# Side-chain swaps in a minibinder against a YchJ-like protein

The target is a bacterial YchJ-like middle NTF2-like domain-containing protein.

Target sequence: MKDNTLCPCCSGNDYASCCLPILTDHALATTAELLMRSRYTAFVKQNTDHILRTWLAAKRPVSLNFDDHPVTWLGLVIHDTAQGGTKDNEGQVEFTATYIENGQLCSLKERSEFLKKDGLWYYDSGVCTVSTSKIERNSPCPCGSLKKFKKCCLNL

Starting binder: MEFKFNMKFSGKQEKKFKKFLKKFKKLLKKGKKEEALKLMEKFAKNFGGMYIFIQLYRYYKKFV

Predicted structure:
């Protein structure tokens, strides 16, 4: 049994009962928050199909590529939602996604706008800000392992 | 060359992206880092949010 395969979106649920169903069936994202969590998980898993098909068509890029400089994702925290419920047609989700790149801890905060079209939620746009901090070699790793950064994620 | 942006646009979006990128690079070469960051934040809002923002920020960091 793979009981400790928690969803990358940090909901506390297993991936198989959280984002995986939504990655398989877009309609199961019944709220803007659920769609946002599934899109984060798709970024972690480099699932370009899910990211593209859940993007509002008018703003959708032609293609995405993850090959050159992948980041190491550390987690997702949702700070706020405005509307985006099952009966709404618009919603906002504010979150911070953290990642490690070149030995630096990066925190990206986005307030995302979502729209429901033909009964399905889509990502529309988002206001992003980012901050970067240096992680001390001997400090606890931000991944939560309780190991020193130098013996854990420093070499990622 | 050094970095490739991992998104492709078409039509009017591609034209807007190319205009933005030219202006963004010009501001960075002139040392106008704050203006470049503001332009980057504005552009990313409607062109990919987090996904393109990470790539643009990676490029921006080379100048700070």
């Amino acid at each position: 049994m793979k009981d400790n395969t928690l969803c990358p979106c940090c909901s506390g649920n297993d991936y198989a009962s959280c984002c995986l169903p939504i990655l398989t069936d877009h309609a199961l994202a019944t709220t803007a928050e659920l769609l946002m969590r599934s899109r984060y998980t798709a970024f972690v898993k480099q699932n370009t199909d899910h990211i593209l098909r859940t993007w509002l068509a008018a703003k959708r890029p032609v293609s995405l590529n993850f090959d050159d400089h992948p980041v190491t994702w550390l987690g997702l925290v949702i700070h706020d939602t405005a509307q985006g419920g099952t009966k709404d047609n618009e919603g906002q989700v504010e979150f911070t996604a953290t990642y490690i790149e070149n030995g630096q801890l990066c925190s990206l905060k986005e307030r995302s706008e979502f729209l429901k079209k033909d009964g399905l939620w889509y990502y529309d746009s988002g206001v992003c800000t980012v901050s970067t901090s240096k992680i001390e070699r001997n400090s606890p790793c931000p991944c939560g392992s309780l190991k020193k950064f130098k013996k854990c994620c420093l070499n990622l | 060359m050094e970095f490739k942006f991992n998104m492709k646009f078409s039509g009017k979006q591609e034209k807007k992206f190319k205009k933005f990128l030219k202006k963004f690079k010009k501001l960075l070469k002139k040392g106008k880092k704050e203006e470049a960051l503001k332009l980057m934040e504005k552009f990313a809002k409607n062109f990919g949010g987090m996904y393109i923002f990470i790539q643009l920020y990676r490029y921006y960091k080379k100048f700070v």

All structures and changes in binding described here are computed, and none has been checked by measurement.

## G49E and M50Y

Binder G49, in a loop, grazes target E110, Y123, G126 and C128, while M50, in helix 3, nestles among target F43, W73, F95 and L108. Under these swaps, the interface is predicted to become much weaker, so the starting design remains the incumbent, the best so far. Y50 keeps methionine's partners and E49 forms a salt bridge with target R39, but binder K45 loses its backbone hydrogen bond to target G126. The added bulk may unseat this region.

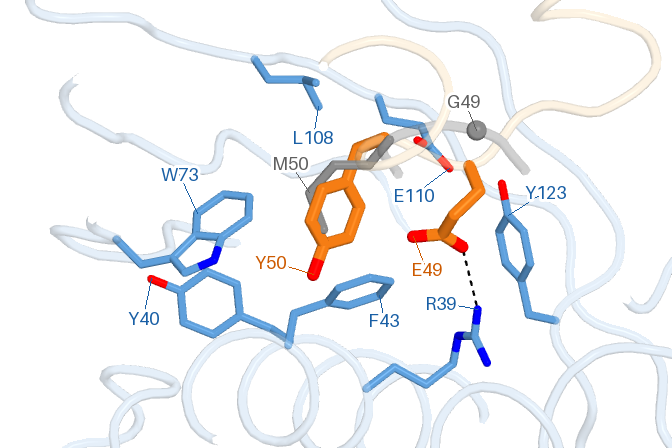
G49E and M50Y, with old side chains gray, new ones orange and target residues, including R39, F43 and W73, blue. Throughout, dashed lines are the polar contacts of just the one model drawn; only those that persist from model to model count as bonds in the text.

## F9L and Y57I

Binder F9, in a loop, rests on target P61. Y57, in helix 3, touches target V130 and hydrogen-bonds to T132. The variant likely ranks far below the incumbent as a binder. L9 hardly reaches the proline, and I57 keeps only the V130 contact. Rings stack well on proline, so losing the one at position 9 may matter, although neither swap is isolated.

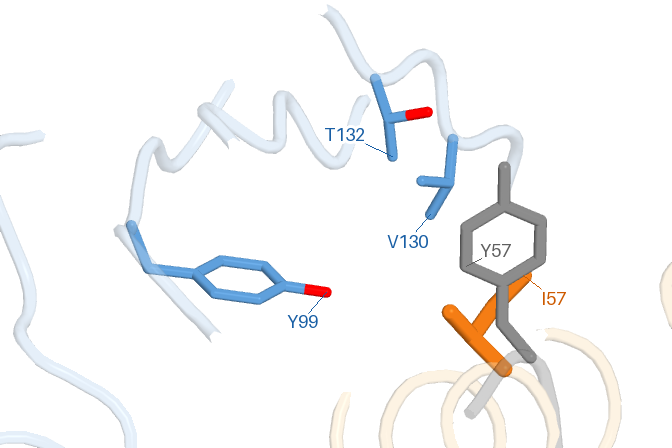
Y57I beside target Y99, V130 and T132.

## F53K

Binder F53, in helix 3, covers target L108, C128, T129 and V130. Edited this way, the binder is expected to bind less strongly. K53 gains a salt bridge to target E110 and hydrogen bonds to Y123 and the G126 backbone, but leaves L108, T129 and V130. These polar gains apparently cannot repay the lost nonpolar packing.

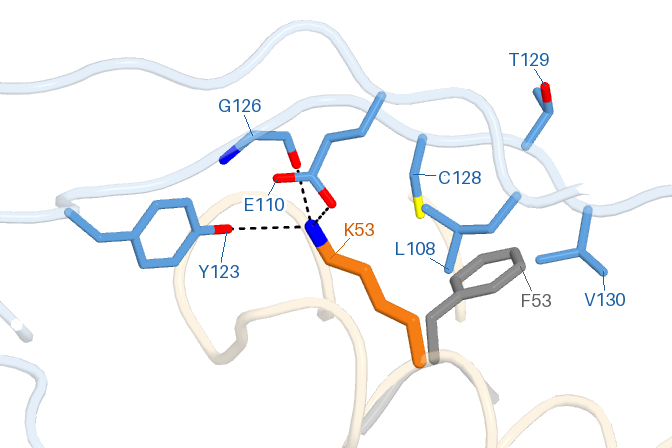
F53K among target L108, E110, C128 and V130.

## F9Y and M50E

Binder F9 lies against target P61, and M50 occupies the target's hydrophobic pocket at F43 and W73. Of the incumbent and this variant, the better predicted binder is the incumbent. Y9 keeps the proline contact, whereas E50 loses F43 and W73 and brings a negative charge close to target E110. That makes M50E the likelier cause.

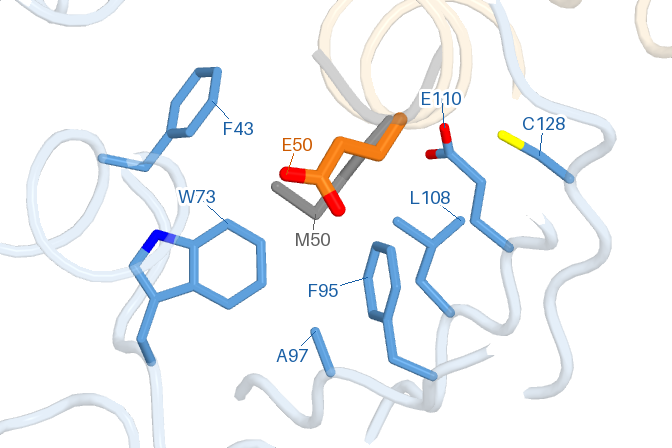
M50E with target F43, W73, F95 and E110.

## M7F and Y51M

Binder M7, in a loop, touches target W55 and P61. Y51, in helix 3, meets target F43, L64 and F66 and hydrogen-bonds to the N65 backbone. Predicted affinity is about the same, and the incumbent stays. F7 only skims the target, while M51 touches F43, W55 and L64. The tyrosine's hydrogen bond seems dispensable, unless the swaps offset each other.

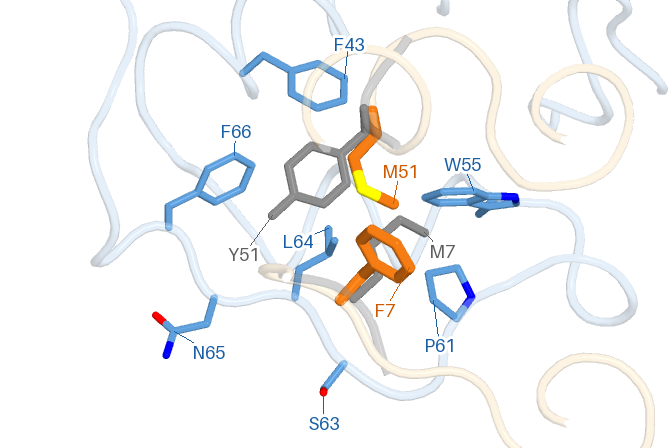
M7F and Y51M near target F43, W55, P61 and L64.

## M50S and Y51L

Binder M50 and Y51 sit side by side on the target's aromatic patch of F43, F66, W73 and F95. Under these swaps, the modelled interface becomes weaker. S50 hydrogen-bonds to target E110 but loses F43, W73 and F95, and L51 no longer reaches F66. Smaller side chains probably leave the patch underfilled.

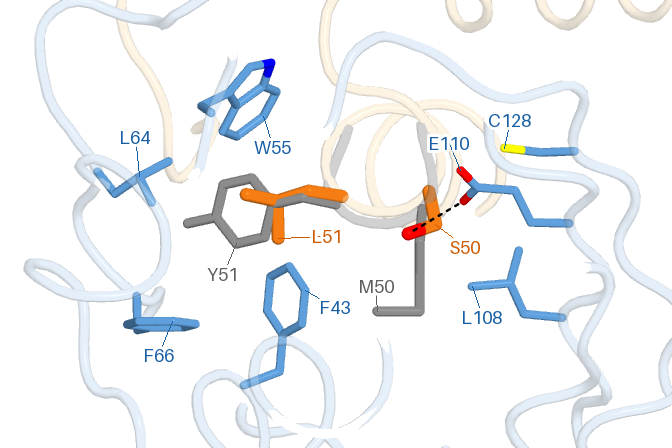
M50S and Y51L with target F43, L64, L108 and E110.

## F53R

Binder F53 spans target L108 and the strand from C128 to V130. With arginine here, the binder likely ranks far below the incumbent. R53 retains only C128, and binder M50 loses its backbone hydrogen bond to target E110. As with lysine, a flexible, charged side chain appears a poor substitute for the ring.

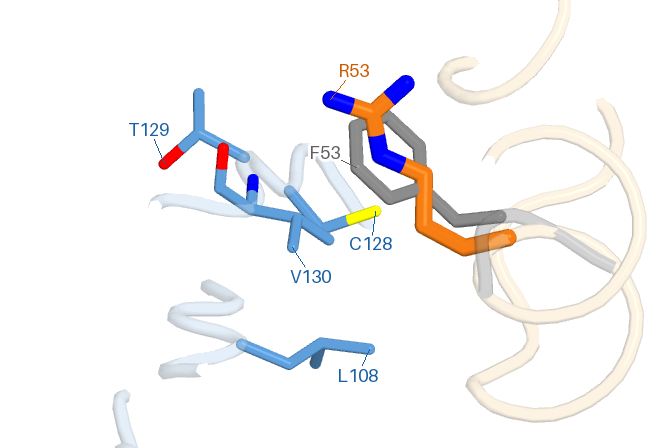
F53R beside target L108, C128, T129 and V130.

## F47R

Binder F47, in a loop, only brushes target W55. With this swap, the binder is expected to bind about as strongly, and the incumbent stays. R47 also makes only glancing contact, with target W55 and S125. The position probably tolerates charge because it lies at the margin of the interface.

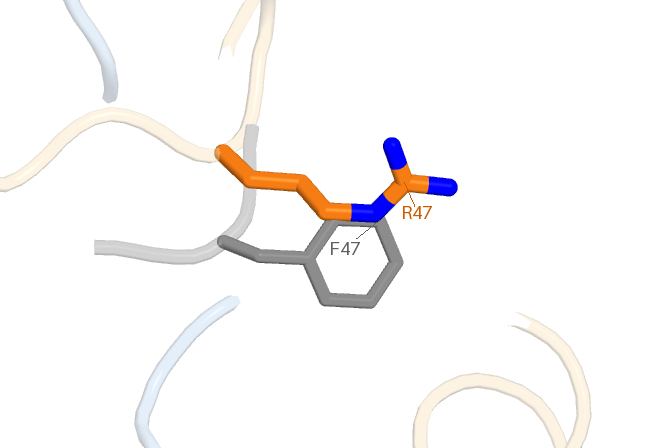
F47R, with no target residue close enough to be drawn.

## F9W and Y51F

Binder F9 rests on target P61, while Y51 touches target F43, L64 and F66 and bonds to the N65 backbone. Of the two designs, the better predicted binder is the variant, which becomes the incumbent with both swaps. W9 stays on the proline, F51 keeps the nonpolar contacts without the hydrogen bond, and binder I54 now reaches target F43. A broader ring at 9 or a less polar one at 51 could be responsible.

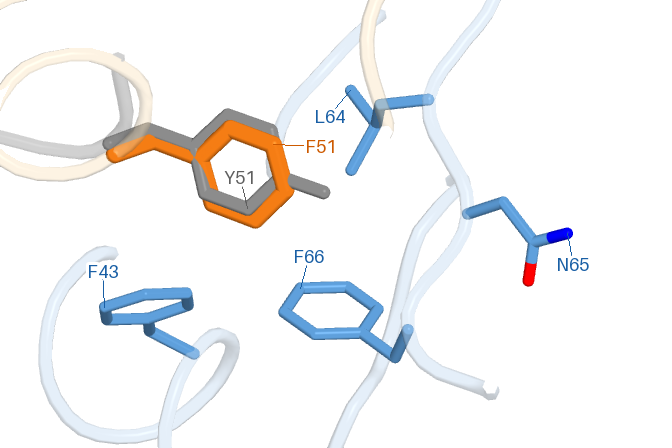
Y51F with target F43, L64, N65 and F66.

## E41H and K45S

In helix 2, binder E41 grazes target C128 and T129, while K45 lies along target G126 and V127, with a backbone hydrogen bond to G126. Predicted affinity falls below the incumbent's. H41 remains peripheral, and S45 loses both the packing and the bond. Serine may be too short to hold the helix against this strand.

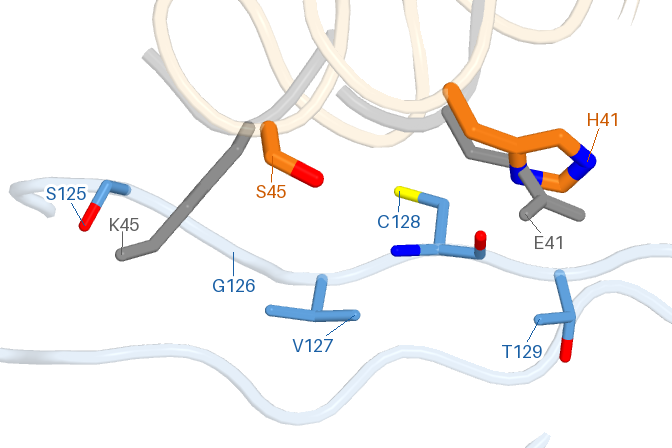
E41H and K45S along target S125 to T129.

## K8M and W9D

Binder K8 pairs its backbone with target V62 and S63, and W9 covers target P61. Under these swaps, the interface is predicted to become much weaker. Both new residues scarcely touch the target, and binder N6 loses its backbone bond to target N65. Aspartate offers proline little nonpolar surface, which may let the whole loop slip, though K8M could contribute.

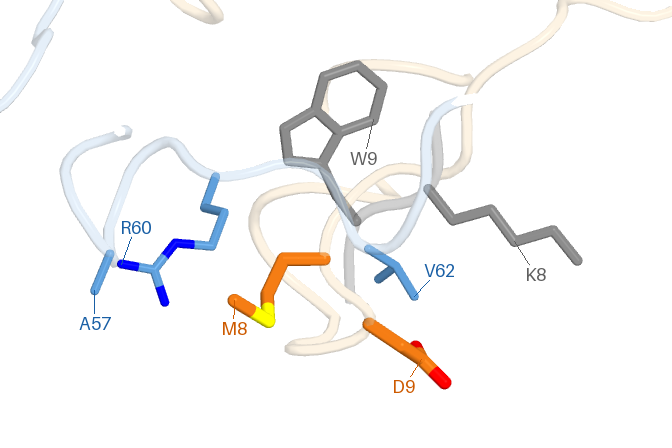
K8M and W9D near target A57, R60 and V62, with the old binder laid onto the new pose.

## L37Y

Binder L37, in helix 2, has no lasting contact with the target. With tyrosine here, the binder likely ranks above the incumbent, and the swap is carried forward. Y37 lies against target V130 and hydrogen-bonds to its backbone. The longer, hydroxyl-tipped side chain appears to extend the interface to a strand that leucine cannot reach.

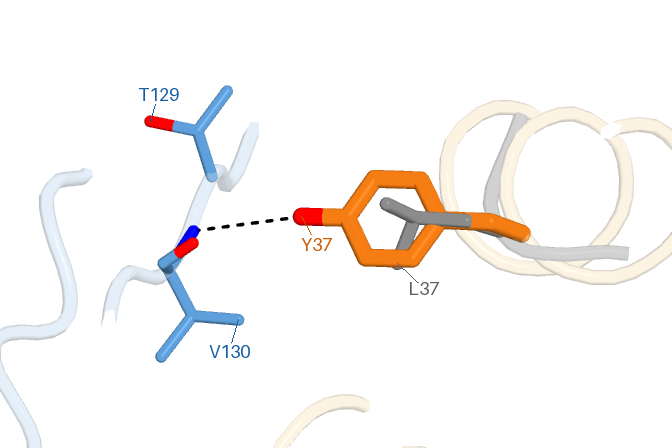
L37Y beside target T129 and V130.

## Q13I

Binder Q13, in helix 1, now only skims target A58, K59 and R60. Edited this way, the binder is expected to bind about as strongly, so glutamine stays. I13 leans on target K59, while binder N46 loses its hydrogen bond to that lysine and Y37 loses target V130. Gains and losses may cancel, or these contacts may individually count for little.

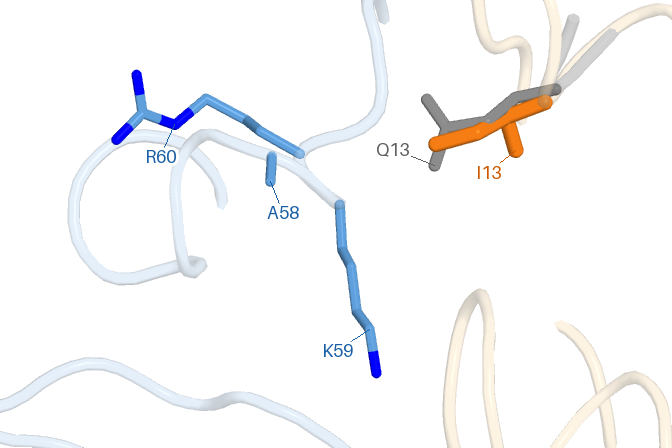
Q13I near target A58, K59 and R60.

## E41R and K45L

Binder E41 sits loosely by target C128 and T129, and K45 holds target G126 and V127. Between incumbent and variant, the better predicted binder is the incumbent. R41 hydrogen-bonds to the C128 backbone and touches T129, and L45 keeps lysine's contacts. Elsewhere, binder Y37 no longer rests on target V130, and binder K61 loses its salt bridge to target E101. The contacts at the swapped positions do not explain the decline.

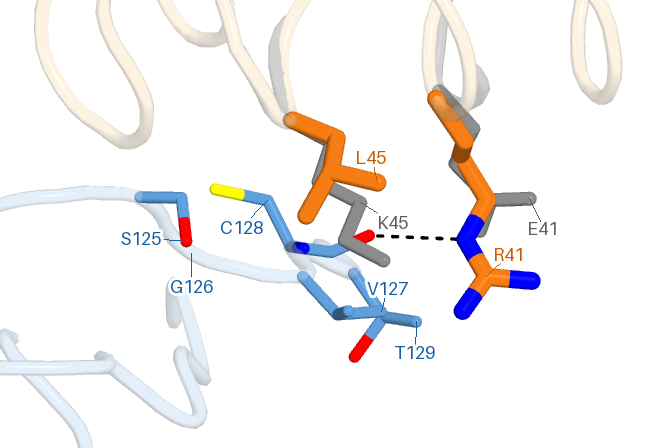
E41R and K45L along target S125 to T129.

## Q13K and N46G

Binder Q13 lies at the fringe of target A58 to R60, and N46, in helix 2, touches and hydrogen-bonds to target K59. Predicted affinity is lower than the incumbent's. K13 bonds to the target A58 backbone, but G46 largely releases K59, and binder K45 loses its backbone bond to target G126. Glycine may loosen the end of the helix, though its effect is not isolated.

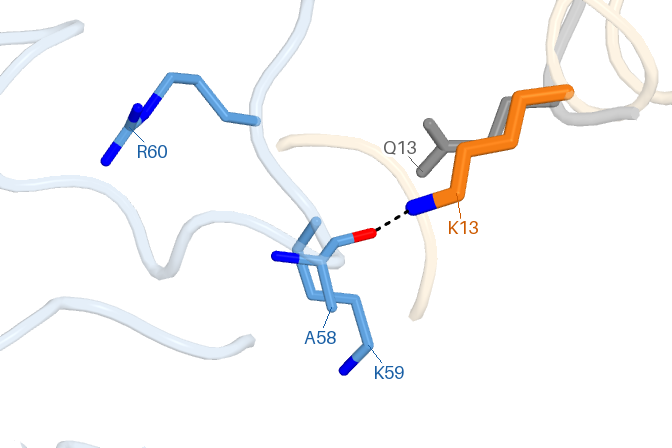
Q13K beside target A58, K59 and R60.

## E41R and Y57H

Binder E41 makes only slight contact with target C128 and T129, while Y57 rests on target V130 and T132. Under these swaps, the modelled interface becomes stronger, and both pass into the new incumbent. R41 again engages the C128 backbone and T129, H57 keeps V130, and binder N6 adds hydrogen bonds to target N65 and the D67 backbone. A compact ring may suit position 57, but the credit cannot be divided here.

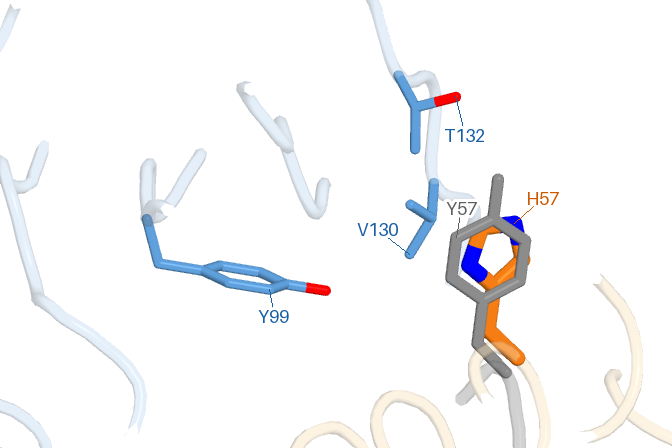
Y57H with target Y99, V130 and T132.

## I54L

Binder I54, in helix 3, fits against target W73, Y99 and L108. With leucine here, the binder likely ranks below the incumbent. L54 trades target L108 for V71, and binder F53 also loses L108. The two isomers are similarly hydrophobic, so the position of the branch probably decides the fit.

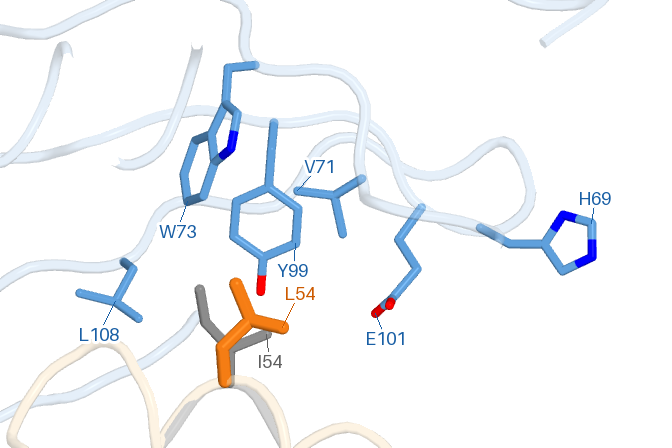
I54L among target V71, W73, Y99 and L108.

## R41A

Binder R41 bonds to the target C128 backbone and touches T129. With alanine here, the binder is expected to bind about as strongly, and the incumbent keeps arginine. A41 gives up both interactions, so they appear to add little. The earlier gain from E41R with Y57H more plausibly comes from the histidine or from removing the glutamate.

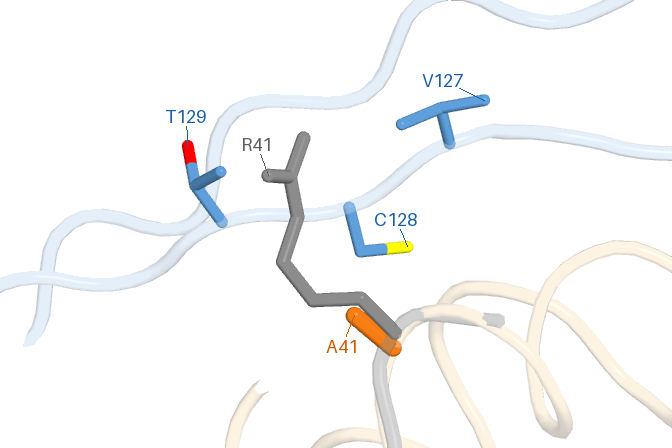
R41A near target V127, C128 and T129.

## The final design

The best design carries F9W, L37Y, E41R, Y51F and Y57H. It is predicted to bind far better than the starting design, with a confidently modelled interface.

Final binder: MEFKFNMKWSGKQEKKFKKFLKKFKKLLKKGKKEEAYKLMRKFAKNFGGMFIFIQLHRYYKKFV

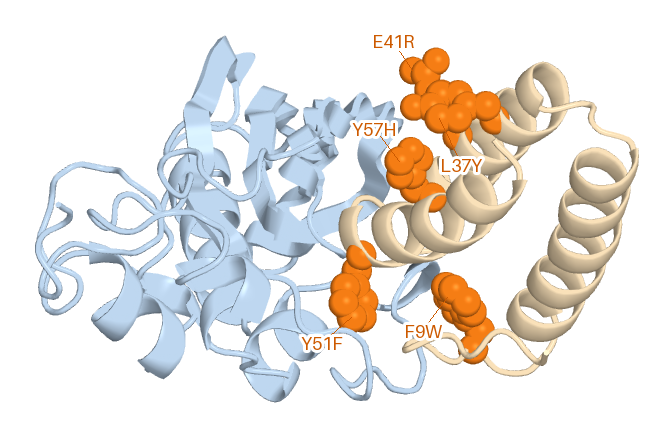
The final complex, with the target pale blue, the binder pale orange and the side chains that differ from the start as orange spheres.

## What this target wants

The predictions favor a hydrophobic face on binder helix 3: methionine at 50 in the target's F43, W73 and F95 pocket, phenylalanine at 51 against L64 and F66, phenylalanine at 53 over L108 and V130, and isoleucine at 54 against W73 and Y99. Binder R58 and K61 border this face with salt bridges to target E101, though neither is varied.

Around that core, they favor a large ring at binder position 9 on target P61, backbone pairing from binder positions 6 and 8, and tyrosine at 37 with histidine at 57 beside target V130. Binder K45 and N46 are best retained, while positions 13, 41 and 47 tolerate some change.

The predictions disfavor positive charge at binder position 53 and leucine at 54. From paired swaps, and so less certainly, they also argue against replacing M50, enlarging G49 or removing the ring at 9. New hydrogen bonds and salt bridges do not appear to compensate for lost packing in the core.